# Antibody side-chain swaps against a Streptococcus equi protein

The binder covers a helical surface of the crAss001_48 related protein from Streptococcus equi. The patch is rich in charge, with acidic and basic side chains interspersed among a few hydrophobic ones. All structures and binding effects described here are computed, not measured in a laboratory.

Target sequence: MMFKKRIKDGKNHAIITGGAGYKTEDNKMKPHQKRFVEEYRQLTQRLSKLDKMLKKYAQGTLGFEPDCPIRLLQEQRRVMSEYVDILEARAKFEGVDLE

Starting antibody Fv: VH: EVKLHQSGAELVNPGASVKISCKAPGYNVTKDLMEWVKQRPGHGLEWIGEINLNTGDTNYNEKFKDKATFTADTSSNTAYMQLSSLTSDDSAVYYCAKDRIKYWGQGTTVTVSS VL: DIELTQSPSSMYASLGERVTITCKASQDANYIRNWFQQKPGKSPKTLIYHTAVLMDGVPSRFSGSGSGQDYSLIISSLEFEDMGIYYCLQGHGRTYTFGGGTKLELK

Predicted starting complex, target first:
């Protein structure tokens, strides 16, 4: 899933006809906000991959045996999911659009 | 955002089993846990446990491990909870919930007759 | 396990009154996961998560605050539709624990 980045000051969906405020807001995030959105994107992508692997393991269709106990990977998935939840809450407090 | 639909009310005999369903909209791999909650009149809310709708991994409240069994059908995004060996203490409203219990189903009333 | 104690267990309040409902954890909780409202015959409705984040569509008269062991749900100006039972929820590790509830009734 691709997230669109957004800067709190102004908007970046401005049309060619020149709503200048519309052009700047959606494309101009502060550097730390860009890092935050990218962190969230990477985390959700990694979680998705881990969850797919765990699904295949549960179904008996994983083509290899993981190098660590499956229970530990299940715990890693749970911790990563909680981290996603925290980042989403932070985005609400900080006014960052993760979409 | 998340609308959960549970199966209808059940009137059952003591000693029987009942299976409650909860259908969630769409698949979201980052939010694939379904929680189950029990509410008896005047007794508040008790967490029963959870199931991962994608992997089938379960985690039960120790109090309910011999009472409740969770299953899931990933293709229909539906979770199931079976309650076994029903007694009057099992008469309650049962809820499913998602996203760390932010979104609630409409509830399923189970009544264990005398 | 963390125990949650809600206070008061029930209360009466007048329309327009500021209402405060508290949730005390038996140990440092870092945050309250959710606050719920439940009306008779209805399923719970989540109002607030992570101590202070309002769910979409929840009126701004609701707010949450707290840290450590002490958390509050605040209704800045009570409206008739706010009658019901309010619960707090904590999740620690892999389990969830609900407060015992606070019944809010019109004076």
């Amino acid at each position: 899933m691709m997230f669109k980045k957004r800067i709190k000051d102004g908007k970046n969906h401005a049309i060619i006809t020149g709503g200048a405020g519309y052009k700047t807001e959606d494309n101009k995030m502060k550097p730390h906000q860009k890092r935050f959105v990218e962190e969230y994107r990477q985390l959700t992508q990694r979680l998705s991959k881990l969850d797919k692997m765990l699904k295949k393991y549960a179904q008996g269709t994983l083509g290899f045996e993981p190098d660590c106990p499956i229970r530990l990977l299940q715990e890693q998935r749970r911790v990563m999911s909680e981290y996603v939840d925290i980042l989403e809450a932070r985005a609400k407090f900080e006014g960052v659009d993760l979409e | 955002e998340v609308k959960l639909h549970q199966s209808g009310a059940e009137l059952v005999n003591p000693g029987a089993s009942v299976k409650i369903s909860c259908k969630a909209p769409g698949y979201n791999v980052t939010k694939d846990l379904m929680e189950w909650v029990k509410q008896r009149p005047g007794h508040g809310l008790e967490w029963i446990g959870e199931i991962n709708l994608n992997t089938g991994d379960t985690n039960y409240n120790e109090k309910f491990k011999d009472k409740a069994t969770f299953t899931a059908d990933t293709s229909s995004n539906t979770a199931y909870m079976q309650l076994s060996s029903l007694t009057s203490d099992d008469s309650a409203v049962y809820y499913c919930a998602k996203d760390r219990i932010k979104y609630w189903g409409q509830g399923t009333t189970v009544t264990v007759s005398s | 396990d963390i125990e949650l104690t809600q206070s008061p267990s029930s209360m009466y309040a007048s329309l327009g009154e500021r209402v405060t409902i508290t949730c005390k954890a038996s140990q440092d909780a870092n945050y309250i996961r959710n606050w719920f409202q439940q009306k008779p015959g209805k399923s719970p409705k989540t109002l607030i998560y992570h101590t202070a984040v309002l769910m979409d569509g929840v009126p701004s008269r609701f707010s949450g605050s707290g840290s450590g062991q002490d958390y509050s749900l605040i209704i800045s100006s009570l409206e008739f539709e706010d009658m019901g039972i309010y619960y707090c929820l904590q999740g620690h590790g892999r389990t969830y624990t609900f407060g015992g509830g606070t019944k809010l009734e019109l004076k």

Residues are numbered sequentially along each chain. Antibody residues carry the label VH or VL, and unlabelled residues belong to the target. Each variant is built on the current lead, initially the starting Fv, and replaces it only if predicted to be better.

## VH R100N

VH R100N is a poorer predicted binder. In CDR-H3, the arginine forms a salt bridge with E82, hydrogen-bonds to S81 and lies against D85. Asparagine only grazes D85, and the bridge from VL R33 to D85 also disappears. A new backbone hydrogen bond from VH V29 to R77 apparently cannot make up for the shorter reach.

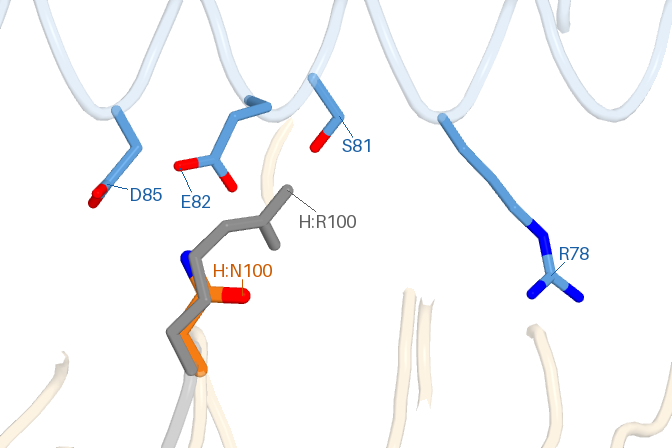
VH R100N near S81, E82 and D85, with the old side chain gray, the new one orange and target residues blue. These views use one predicted model apiece and draw its polar contacts as dashes; the text counts only contacts that most of the models share.

## VH N54E/T55S

With VH N54E/T55S, predicted binding is weaker. In CDR-H2, VH N54 hydrogen-bonds to D51 and K55, while VH T55 rests against L54 and K55. Glutamate gains a salt bridge with K55 but gives up D51, and serine merely brushes A58 and R77. Either swap could be responsible: a new salt bridge does not guarantee a net gain.

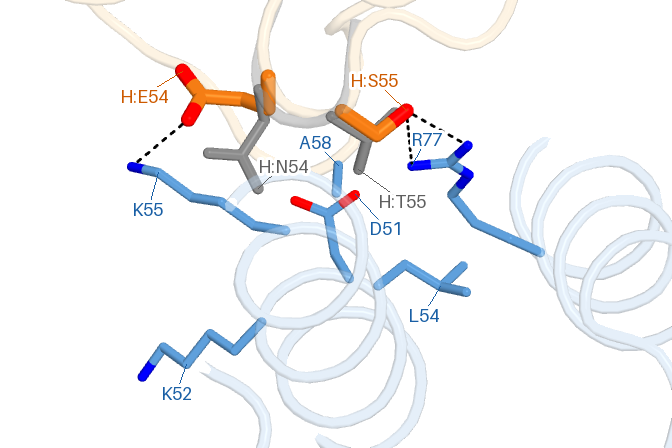
VH N54E/T55S with D51, L54, K55, A58 and R77.

## VH R100G

VH R100G is predicted to be deleterious. Glycine removes the side chain that reaches S81, E82 and D85, and may also loosen the loop. The model cannot place this variant reliably, so its contacts are unknown.

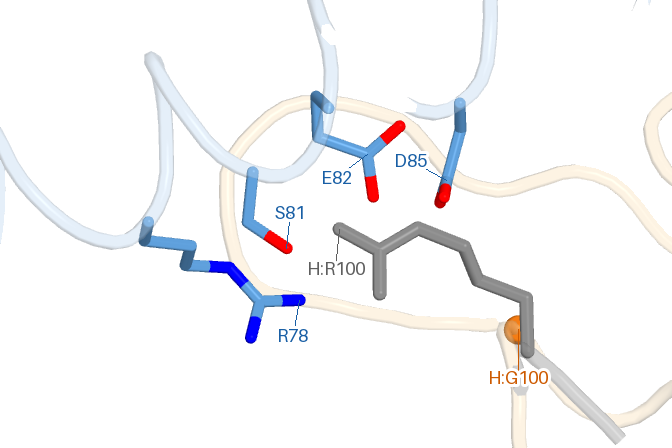
VH R100G beside S81, E82 and D85.

## VH L33I/N54Q

The pair VH L33I/N54Q is predicted to be neutral. At VH position 33 in CDR-H1, leucine and isoleucine both just skim R77. Glutamine at VH position 54 keeps the hydrogen bond to K55 but loses contact with D51, suggesting that this particular contact is dispensable.

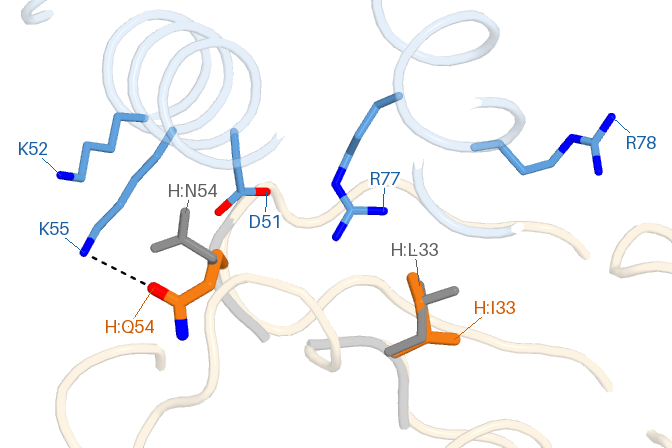
VH L33I/N54Q with D51, K55 and R77.

## VH T30N/VL R33I

VH T30N/VL R33I is less likely to bind, by the model. The CDR-H1 swap shifts a contact from T44 to L47. In CDR-L1, isoleucine makes no lasting contact where arginine bridged E82 and D85. VH R100 and VL Y31 also lose their bonds to E82, and VH V29 leaves D51. Disruption around the acidic pair is a plausible cause, though neither swap is tested alone.

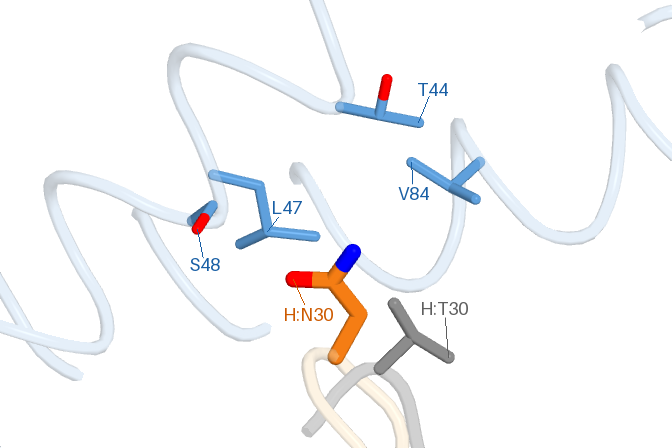
VH T30N near T44 and L47.

## VH E50H/VL R33W

Predicted binding is far weaker for VH E50H/VL R33W. In the current lead, VH E50 in CDR-H2 pairs with R78, and VL R33 with E82 and D85. Both swaps replace a complementary charge with a largely uncharged ring. No dependable pose emerges, so lost charge and added bulk are both possible explanations.

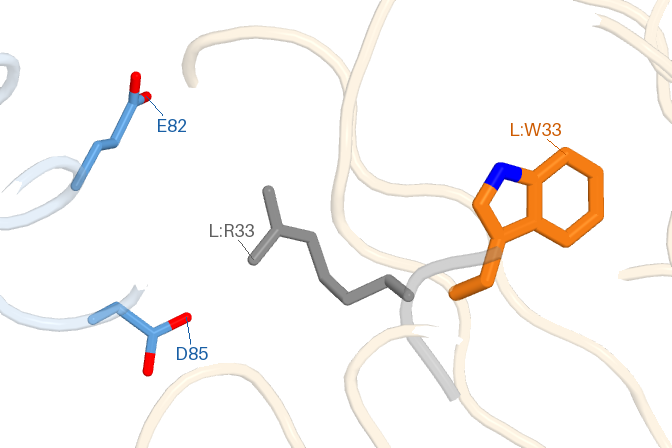
VL R33W beside E82 and D85.

## VH R100M

VH R100M is predicted to be harmless. Methionine cannot make the arginine's salt bridge or its hydrogen bond to S81, but it lies along E82 and D85. Since the shorter asparagine and glycine both fare worse, length and surface contact seem to matter more here than charge. With no predicted gain, the current lead keeps arginine.

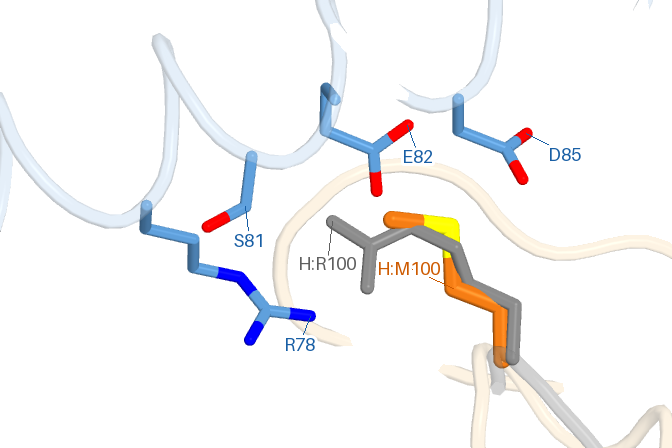
VH R100M alongside E82 and D85.

## VH E50W/K102Y

VH E50W/K102Y is a much poorer predicted binder. Large aromatics replace the glutamate that pairs with R78 and the CDR-H3 lysine that pairs with D85. Neither ring can form a salt bridge, which may explain the result, but the binding geometry is too uncertain to apportion blame.

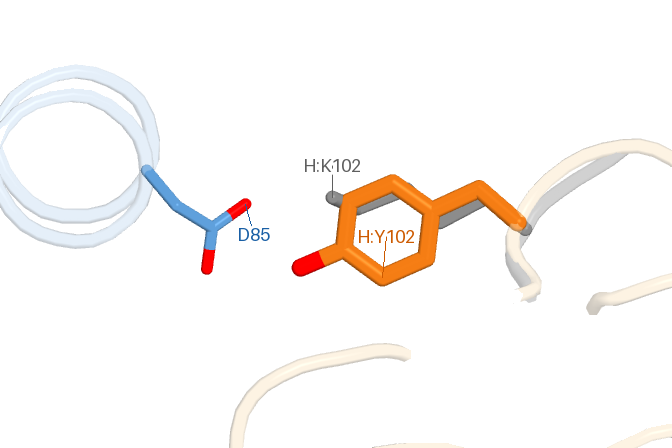
VH K102Y near D85, with the variant laid onto the earlier design's pose.

## VH D32T/D57P

The model rates VH D32T/D57P as less likely to bind. VH D32 in CDR-H1 sits near the like-charged D51 but forms a salt bridge with R77. Threonine removes the repulsion and trades the bridge for a hydrogen bond and close contact. In CDR-H2, proline touches Q74 just as aspartate does. These contacts do not clearly explain the decline, though proline might constrain the loop.

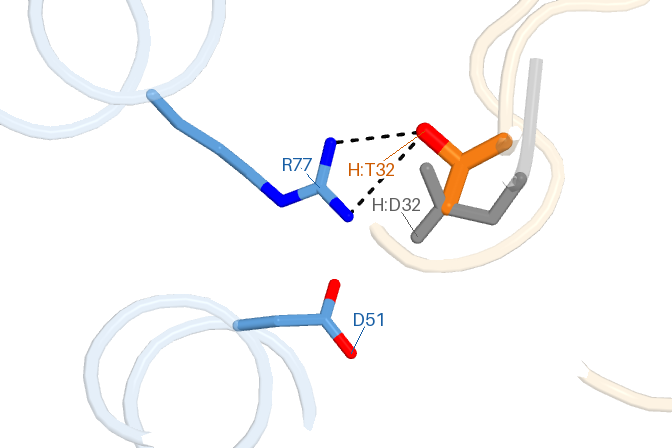
VH D32T with D51 and R77.

## VH N52L/VL V53G

Predicted binding is about unchanged with VH N52L/VL V53G. In the current lead, VH N52 in CDR-H2 lightly contacts D51 and R77, and VL V53 in CDR-L2 sits against K92 and F93. The variant docks differently, with the leucine on F93 and the glycine just reaching R77. The result therefore says little about either swap in the original orientation.

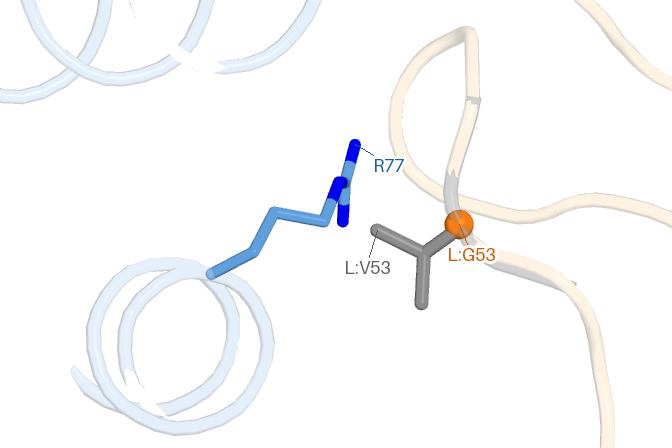
VL V53G near R77, with the old binder laid onto the new pose.

## VH K102N/VL Y31I

VH K102N/VL Y31I is predicted to be harmful. It removes the lysine that bridges to D85 and the CDR-L1 tyrosine that hydrogen-bonds to E82. The model settles on no trustworthy arrangement, but the outcome is consistent with the acidic pair needing polar partners.

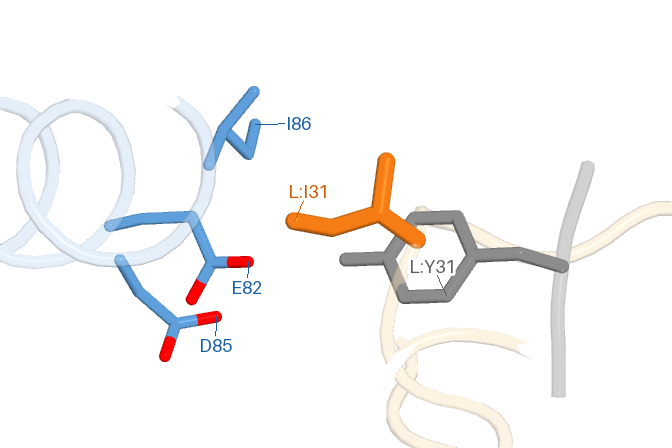
VL Y31I near E82 and D85, with the variant laid onto the earlier design's pose.

## VH L33Y/VL G93E

VH L33Y/VL G93E comes out neutral in the prediction. Tyrosine leans on R78, whereas leucine only skims R77. VL position 93 in CDR-L3 has no stable target contact before or after. VH R100 gains a hydrogen bond to the S81 backbone, while VH T30 loses T44 and VH N54 loses its hydrogen bond to K55. Gains and losses may simply cancel.

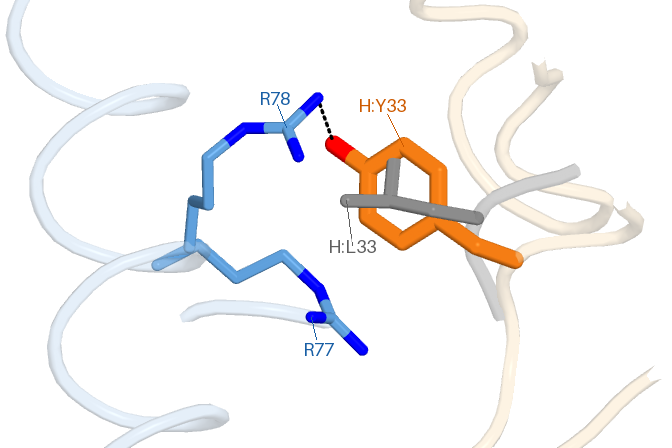
VH L33Y beside R77 and R78.

## VL H50R

VL H50R is predicted to be strongly deleterious. The CDR-L2 histidine hydrogen-bonds to D85 and fits against A89. Arginine might seem a natural partner for aspartate, yet the model finds no convincing placement for this variant. The longer side chain may not fit, or may crowd VL R33 and VH K102, positive residues already serving D85.

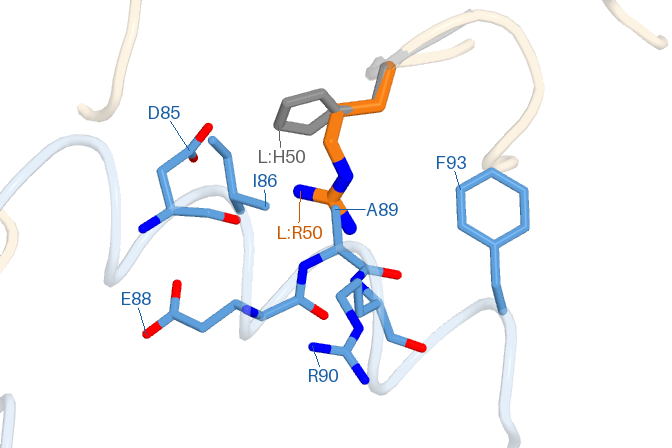
VL H50R near D85 and A89, with the variant laid onto the earlier design's pose.

## VH N52R/T55D

VH N52R/T55D is a better predicted binder and becomes the current lead. Aspartate exchanges the threonine's contacts with L54 and K55 for a salt bridge with R77. Arginine lies against R77 more fully than asparagine does, despite their like charges. Meanwhile, VH D32 loses its bridge to R77, VH N54 loses its hydrogen bond to K55, and the hydrogen bond from VH R100 moves to the backbone of S81. Closer engagement of R77 by CDR-H2 may explain the gain, but neither swap can take sole credit.

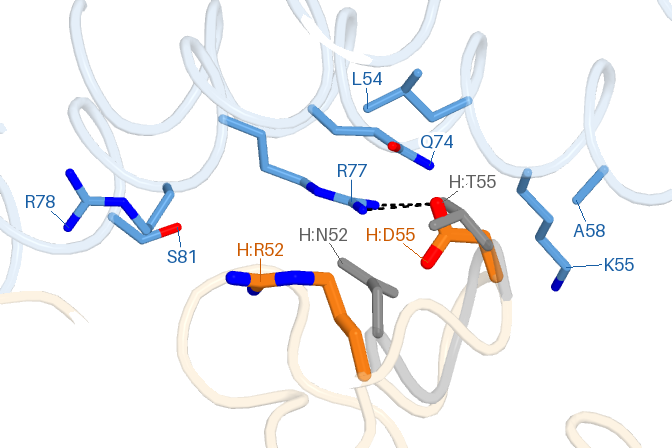
VH N52R/T55D with L54, K55 and R77.

## VH R52Y

Predicted binding is stronger with VH R52Y, which is carried forward alongside VH T55D. Tyrosine keeps the contact with R77 without the like charge, and aromatic rings generally suit arginine's flat, positive end. The variant gains a salt bridge from VH E50 to R78, while VH D55 now touches L54 and hydrogen-bonds to Q74. VH R100 loses its bond to the S81 backbone. Relief of repulsion probably helps the loop settle.

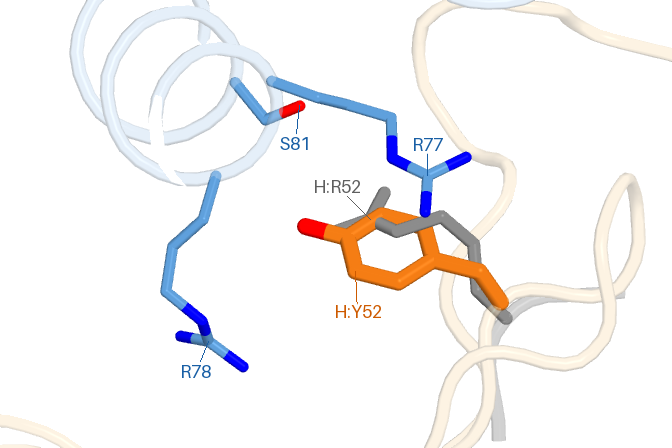
VH R52Y beside R77 and R78.

## What this target wants from a binder

The best design carries VH N52Y/T55D. It is a far better predicted binder than the starting Fv, although its modelled interface is only moderately certain.

Final sequences: VH: EVKLHQSGAELVNPGASVKISCKAPGYNVTKDLMEWVKQRPGHGLEWIGEIYLNDGDTNYNEKFKDKATFTADTSSNTAYMQLSSLTSDDSAVYYCAKDRIKYWGQGTTVTVSS VL: DIELTQSPSSMYASLGERVTITCKASQDANYIRNWFQQKPGKSPKTLIYHTAVLMDGVPSRFSGSGSGQDYSLIISSLEFEDMGIYYCLQGHGRTYTFGGGTKLELK

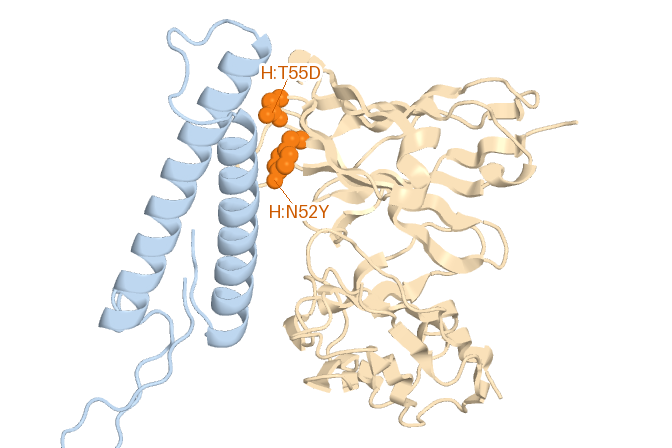
The whole final complex, with the target pale blue, the binder pale orange and side chains that differ from the start as orange spheres.

Around R77 and R78, the predictions favor an aromatic ring flanked by acids. VH Y52 lies against R77, VH D55 bridges to it, VH D57 pairs with both R71 and R77, and VH E50 pairs with R78. A neutral amide, asparagine or glutamine, suits VH position 54 beside K55.

Around E82 and D85, they favor keeping the positive VL R33 and VH K102 and the hydrogen-bonding VL Y31 and VL H50, although only the histidine is tested alone. VH position 100 appears to need a long side chain, either arginine or methionine.

The predictions argue against shortening VH R100, putting arginine at VL position 50, or trading several salt-bridging residues for bulky rings at once. Added charge is best judged by its fit and its neighbours as well as by its intended partner.